Editing a minibinder against a Shewanella universal stress protein

The target was a universal stress protein from Shewanella.

Target sequence: MNYKHILLSVALNKDSEKILRKAAQIAKQNNAQLSLIHVDLDIPHTYEGMLGIEFQERDQALRQESIAAMNQLANSQEYEIKEHIFHSGYVDDEIIDSVEKYHIDLLIMGHHKSSFIRQMLLSPSEPVLRNMPCDLMFIKLDDEE

Starting binder: MDYDELEDLIRFARRHVRYSPTREVVIVDEDGRSLARVRRSEDGEDIEVTPGPPDGEPQAFTVEEVLDFLRR

The two are predicted to dock like this:
């Protein structure tokens, strides 16, 4: 296969650096661009109707932590990361939109029991990924710590 | 090896390739070794699951064999 632009979806956990190293190796083998995406659940949607400055300040702090973690992760690799994509929303919608916007031809995701992919397997809404805008690769993770 | 998680990934991959006849899903381990490839067969009638390395002999499952996994 001769991929040109690979997108890695990361959960920003202890396994993310290992998965990124593998994605960078694959991108190098294909002479492909590599981009990262992280999608947080939309906290305003999760807490819709909540009142109070404390919730808004905590939500913004958590978002800043996630953005900083993604940038630190991207900077851990010598292989250039073309796009650092951070979104809040529904994971499948944001991934599909990014695949189309950036012309991604391979999407890489990690999988273990607590991953968002397992949640999609159990969800009736998984049909969004059913129309696969590109090839998929799943990295099976054996442990969760 | 956790075969339950591999089975879950194969069921997920099968659902996605069902509607995307030119696409494939590859499942790899943490070392990048191919565990399975899932794609629609060239005639479009079946779902093909090929275990192991890319150079290995393919073993195809019929659509009905894959559907049996969904009923469990």
């Amino acid at each position: 296969m001769n991929y040109k632009h690979i997108l890695l979806s990361v959960a920003l956990n202890k396994d993310s650096e290992k998965i990124l190293r593998k994605a960078a190796q694959i991108a190098k083998q294909n002479n492909a661009q590599l981009s990262l995406i992280h999608v947080d659940l939309d906290i305003p949607h999760t807490y819709e109707g909540m009142l109070g400055i404390e919730f808004q300040e905590r939500d913004q702090a958590l978002r800043q932590e996630s953005i900083a973690a993604m940038n630190q992760l991207a900077n851990s690799q010598e292989y250039e990361i073309k796009e650092h994509i951070f979104h809040s929303g529904y994971v499948d919608d944001e991934i599909i939109d990014s695949v189309e916007k950036y012309h991604i031809d391979l999407l890489i995701m990690g999988h273990h029991k607590s991953s968002f992919i397992r949640q999609m397997l159990l969800s009736p809404s998984e049909p969004v990924l059913r129309n696969m805008p590109c090839d998929l690769m799943f990295i099976k993770l054996d442990d969760e710590e | 090896m956790d075969y339950d998680e591999l089975e879950d990934l194969i069921r997920f991959a099968r659902r996605h390739v069902r509607y995307s006849p030119t696409r494939e899903v590859v499942i790899v381990d943490e070392d990048g070794r191919s565990l399975a490839r899932v794609r629609r067969s060239e005639d479009g009638e079946d779902i093909e699951v090929t275990p192991g390395p890319p150079d290995g002999e393919p073993q195809a499952f019929t659509v009905e064999e894959v559907l049996d996994f969904l009923r469990r």

All structures and binding effects described here come from computation, not measurement.

1. Carrying L9F, the binder was predicted to be weaker than its parent, the starting design. In the binder's first helix, L9 had nestled against the target's H111, F138 and K140. With phenylalanine there, the binder could not be placed reliably, which suggests that the site had little room for a rigid ring. The edit was dropped.

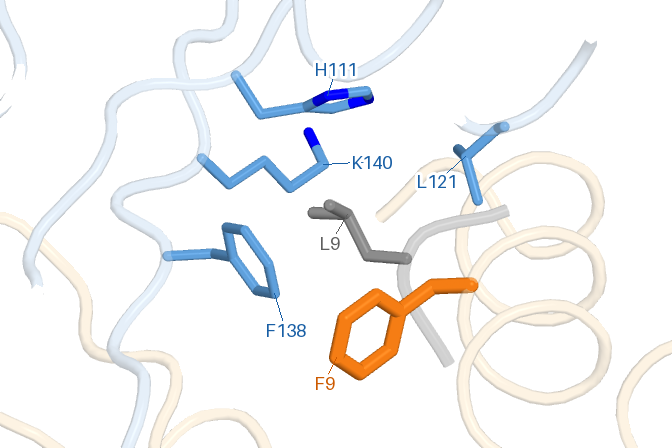
L9F laid onto the parent's pose, with the old side chain in gray, the new one in orange and target residues H111, L121, F138 and K140 in blue. Each close-up shows one of several predicted models, with close polar atoms joined by dashes; some don't hold up in repeat predictions, and the text doesn't count them.

2. With I27K and E30M, the modelled binder held the target far less firmly. I27, on the binder's first strand, had rested against target F138, while the loop residue E30 had formed a salt bridge with target K18. No trustworthy pose emerged. A charge beside an aromatic ring or the lost ion pair could each be responsible, and neither edit was kept.

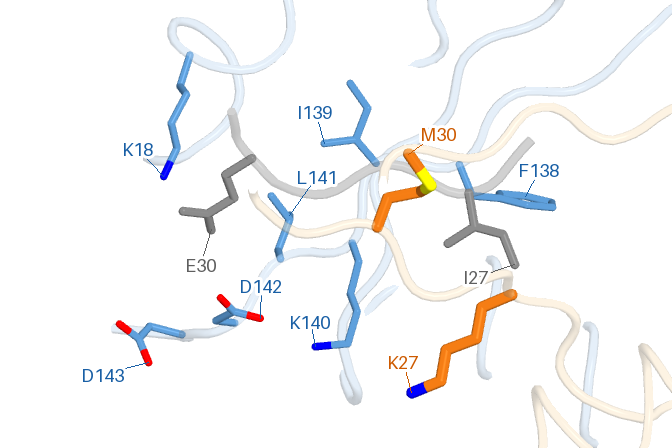
I27K and E30M laid onto the parent's pose, near target K18, F138, L141 and D142.

3. The pair R23L and E30R was classed as sharply reducing predicted affinity. The binder's loop residue R23 had touched target M132 and C134 and hydrogen-bonded to the backbone of P133. Leucine's side chain cannot form hydrogen bonds, and arginine at position 30 would bring a like charge toward target K18. Either could explain the uncertain pose, and the parent stayed.

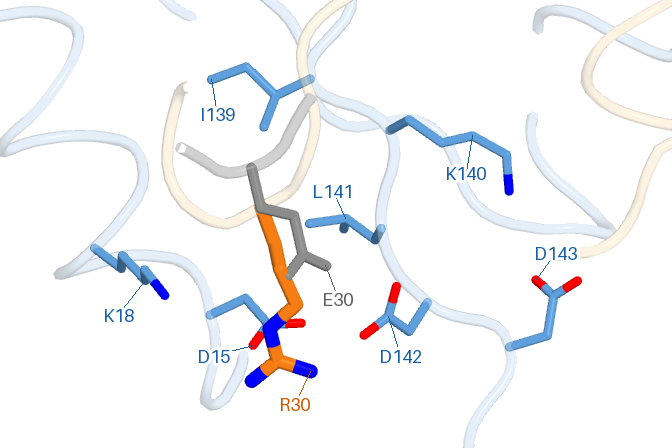
E30R with target D15, K18, L141 and D142.

4. Set against the parent, P21R came out better in the prediction. Proline in this binder loop had made no lasting contact, whereas arginine lay against target N131 and hydrogen-bonded to its backbone. Binder T22 also gained a hydrogen bond to the backbone of target C134, although binder R15 lost its salt bridge to target E126. Removing the rigid proline may have let the loop settle more comfortably. This variant became the parent.

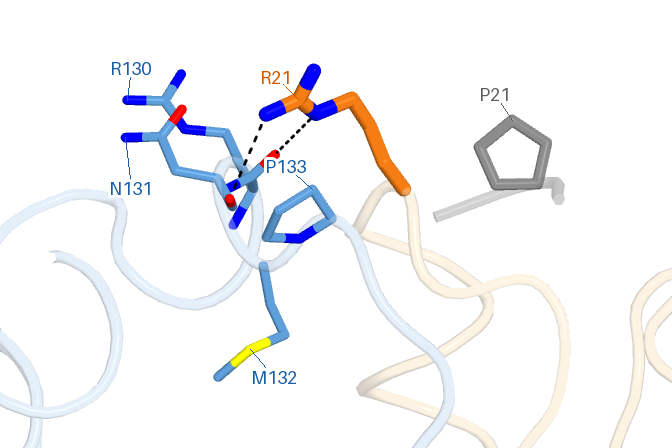
P21R, with the old binder laid onto the new pose, beside target R130, N131, M132 and P133.

5. The computed binding call for L6E with E30F was a loss. In the binder's first helix, position 6 gave up its contact with target K140. Phenylalanine at position 30 leaned on target K18 but could not replace the salt bridge, and the hydrogen bond to the backbone of target D142 also disappeared. The two effects could not be separated, and both edits were discarded.

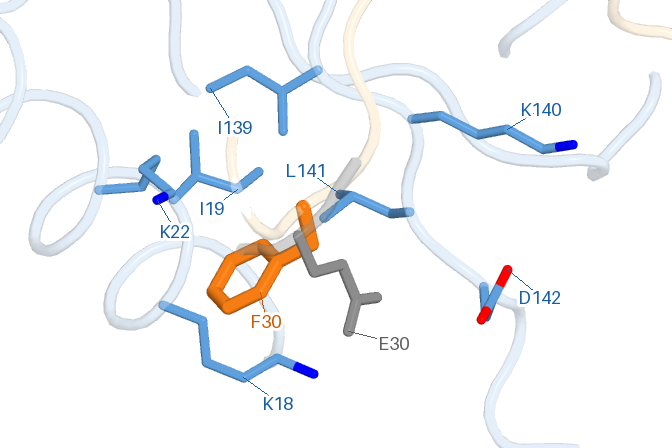
E30F among target K18, K22, K140, L141 and D142.

6. The model said that T22V greatly weakened the interface. Threonine in this binder loop had hydrogen-bonded to the backbone of target C134, while valine only grazed target M132, C134 and D135. The two side chains are nearly the same shape, so the missing hydroxyl was the likely cause. Threonine stayed.

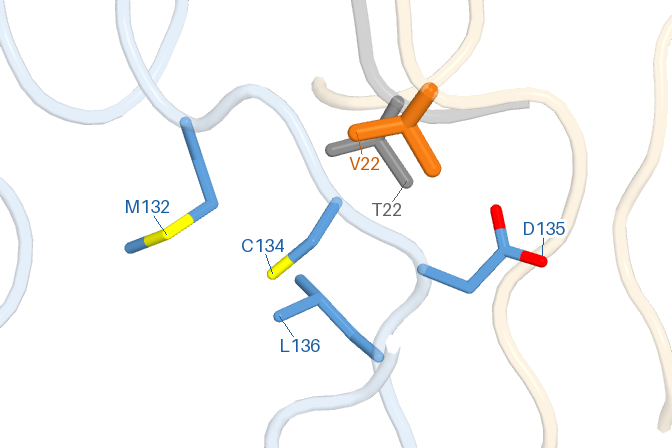
T22V beside target M132, C134, D135 and L136.

7. Carrying E30Y alone, the binder was expected to be weaker than the parent. Tyrosine hydrogen-bonded to target D15 and lay against K18 and L141, but the salt bridge to K18 and the hydrogen bond to the D142 backbone were gone. The new contacts apparently did not repay those losses, so glutamate was retained.

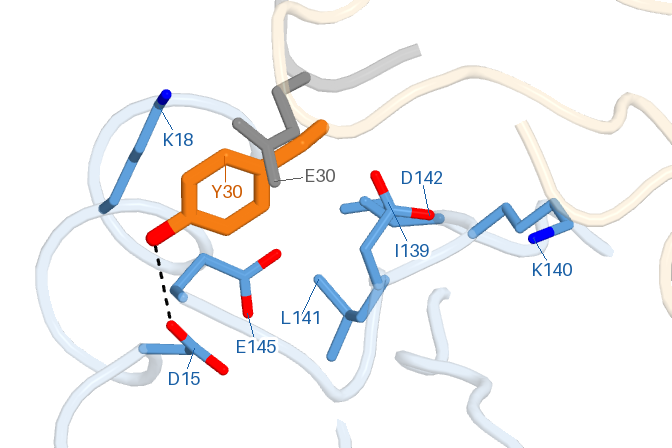
E30Y with target D15, K18, K140, L141 and D142.

8. With Y19F, the binder was predicted to hold the target about as firmly as before. In the binder's first helix, tyrosine had only brushed target L129 and R130, and phenylalanine likewise skimmed R130. This hydroxyl seemed to matter little, and the parent was left unchanged.

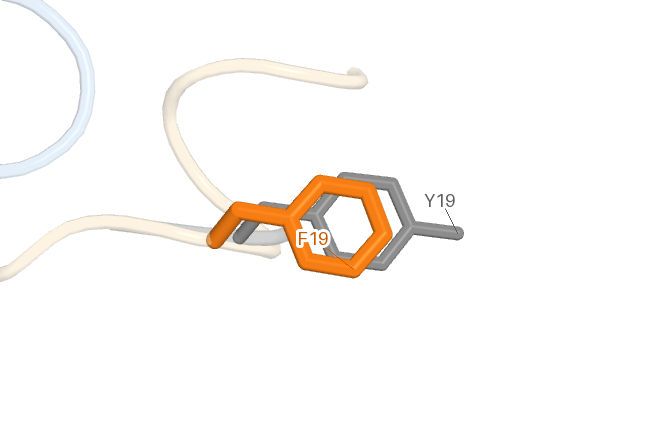
Y19F, with no target residue near enough to be drawn.

9. R15P was classed as strongly affinity-reducing in the prediction. R15 had no stable target contact in the parent, yet the variant had no dependable pose. The position sits within the binder's first helix, where proline removes a backbone hydrogen-bond donor and may have distorted the support for neighbors F12 and H16. The edit was rejected.

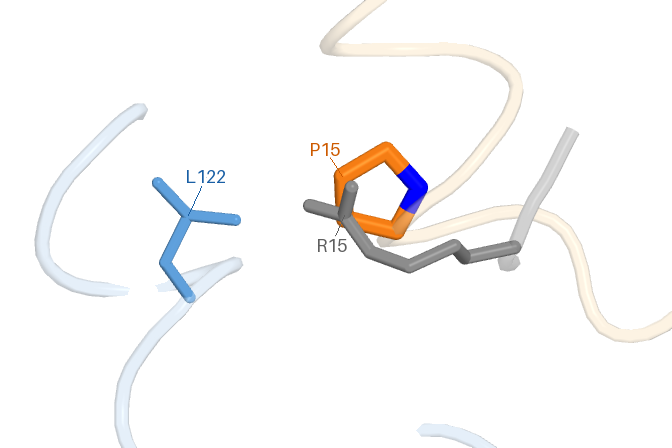
R15P laid onto the parent's pose, near target L122.

10. Compared with the parent, E24L was computed to bind better. On the binder's first strand, glutamate had sat close to the negatively charged target D135. Leucine preserved the backbone hydrogen bonds to target D135 and L136 and touched target M1, while binder V26 gained contact with target M137. Relief of charge repulsion plausibly helped, and the edit was carried forward.

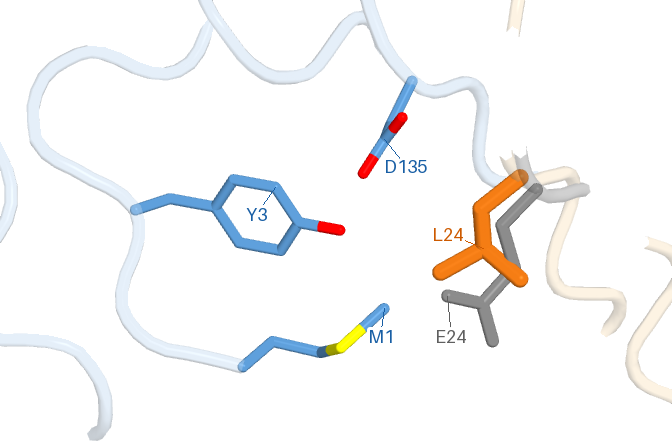
E24L with target M1, Y3 and D135.

11. For F12W with R23V, the predicted binding call was a large loss. F12, in the binder's first helix, had fitted among target L121, L122, L129 and F138, but tryptophan kept only L121 and L129. Binder E5 also lost its hydrogen bond to target H111. Loop position 23 scarcely reached target D135 before or after. An oversized ring is a reasonable suspect, though the pairing left that unproven, and both edits were dropped.

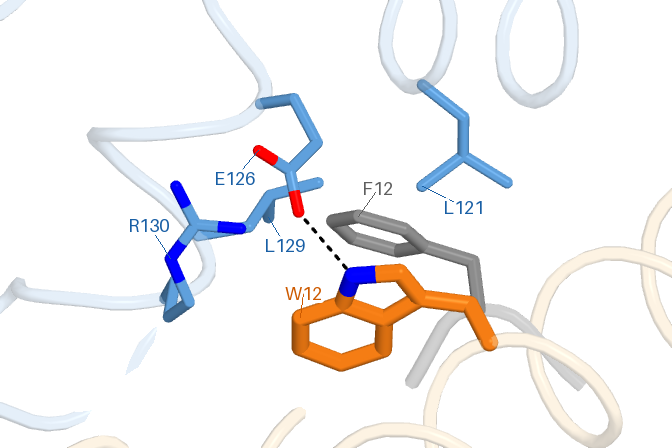
F12W, with the old binder laid onto the new pose, near target L121, E126, L129 and R130.

12. According to the model, I27D severely weakened the interface. Isoleucine on the binder's first strand had lain against target F138, and with aspartate no convincing pose was found. Together with the earlier variant containing I27K, this suggested that the position needed a nonpolar side chain. Isoleucine remained.

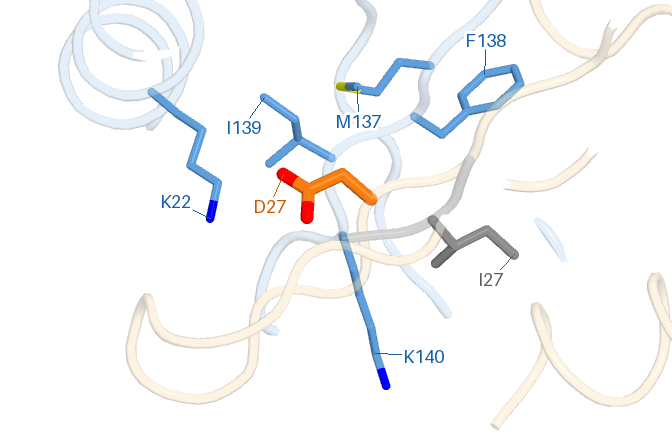
I27D with target K22, M137, F138, I139 and K140.

13. Carrying E5D, the binder was predicted to be stronger than the parent. The shorter acid in the binder's first helix kept the hydrogen bond to target H111 and contact with K113, and added salt bridges to target R118 and K140. Removing one methylene apparently placed the same charge better within this basic patch. The variant became the parent.

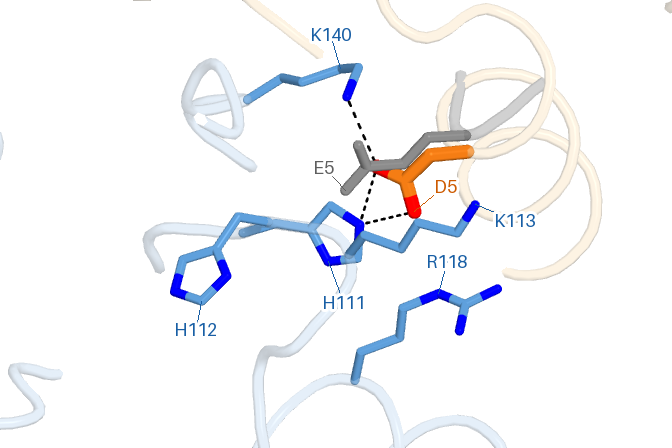
E5D among target H111, K113, R118 and K140.

14. With V28L and G56A, the modelled binder held the target more firmly. On the binder's first strand, leucine touched target M137 and I139 and kept backbone bonds to F138 and K140, just as valine had. Binder loop position 56 made no persistent contact in either form. The contacts did not explain the gain, and both edits went forward without individual credit.

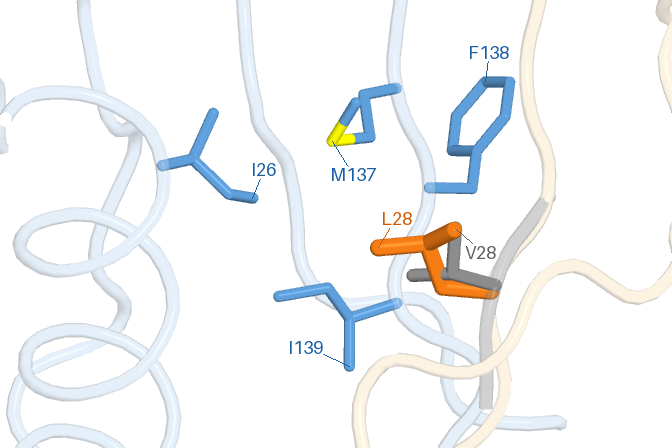
V28L beside target I26, M137, F138 and I139.

15. D8P was classed as greatly lowering computed affinity. Aspartate in the binder's first helix had formed a salt bridge with target R118. Proline offered no lasting contact in its place, and binder D5 lost its hydrogen bond to target H111. Both the missing charge and a disturbed helix may have contributed, and the edit was set aside.

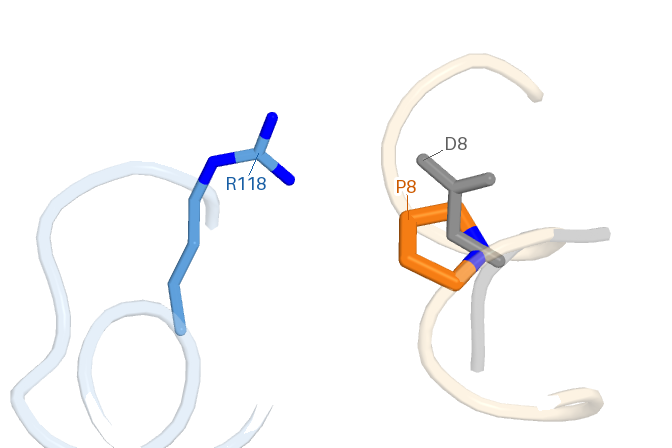
D8P near target R118.

16. Relative to the parent, D5L with D31L came out far worse in the prediction, with no reliable pose. Binder D5 had engaged target H111, R118 and K140 through polar interactions that leucine cannot reproduce. The binder's loop residue D31 had bonded to target K22 through its backbone. Losing D5 offered the more obvious explanation, but the effects were not separated, and neither edit survived.

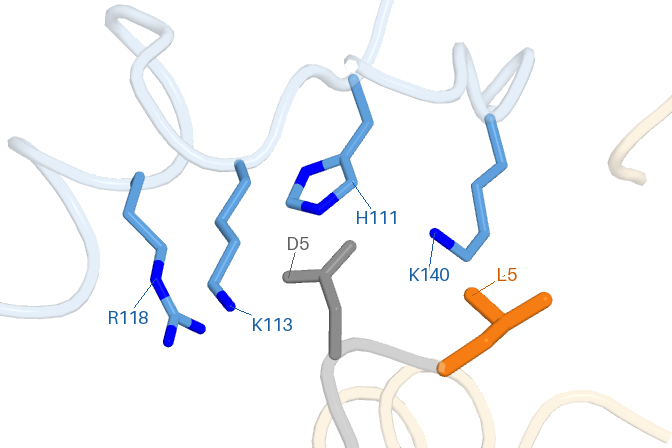
D5L laid onto the parent's pose, with target H111, K113, R118 and K140.

17. The model indicated that L24P weakened the interface by a wide margin. The backbone of binder L24 had hydrogen-bonded to target D135 and L136, and proline lost both bonds. Lacking an amide hydrogen, it probably disrupted the pairing between the strands. Farther away, binder D2 and D5 lost salt bridges to target K113 and K140, respectively. Leucine was kept.

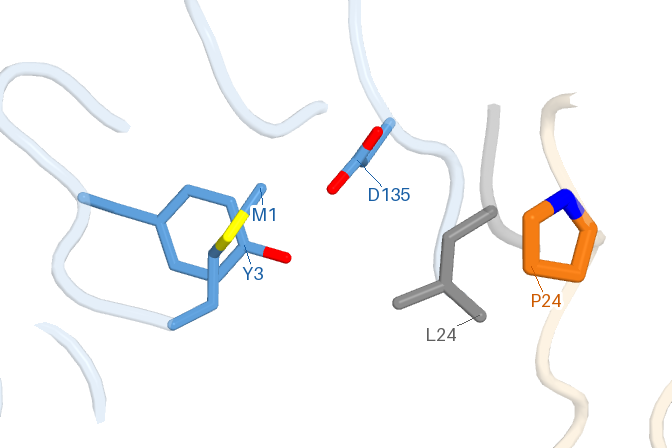
L24P with target M1, Y3 and D135.

The best design was variant 14, which carried E5D, P21R, E24L, V28L and G56A. It was predicted to bind far better than the starting design, with a confidently modelled interface.

Final binder: MDYDDLEDLIRFARRHVRYSRTRLVVILDEDGRSLARVRRSEDGEDIEVTPGPPDAEPQAFTVEEVLDFLRR

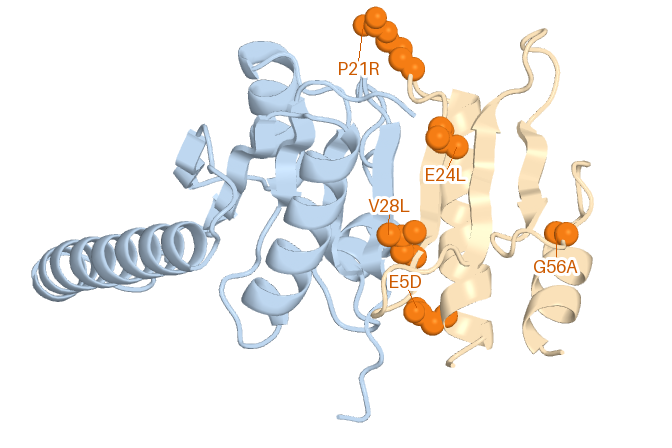
The whole final complex, with the target in pale blue, the binder in pale orange and the side chains that differ from the start as orange spheres.

Against this target, the predictions favored a binder strand whose backbone at positions 24, 26 and 28 paired with target L136, F138 and K140. Nonpolar side chains suited that strand from 24 through 28, including leucine in place of an acid beside target D135. On the binder's first helix, L9 and F12 covered the surface around target F138, while aspartates at 5 and 8 met target R118, with D5 also reaching H111 and K140. In the binder's loops, the preferred residues were arginine over proline at 21, a hydrogen-bonding threonine at 22 and a glutamate at 30 facing target K18.

The predictions argued against proline within the first helix or the pairing strand, a charge at 27, and a bulkier ring at 9 or, less certainly, at 12. They also disfavored trading the polar groups at 22 and 30, and probably at 5, for hydrophobic contact.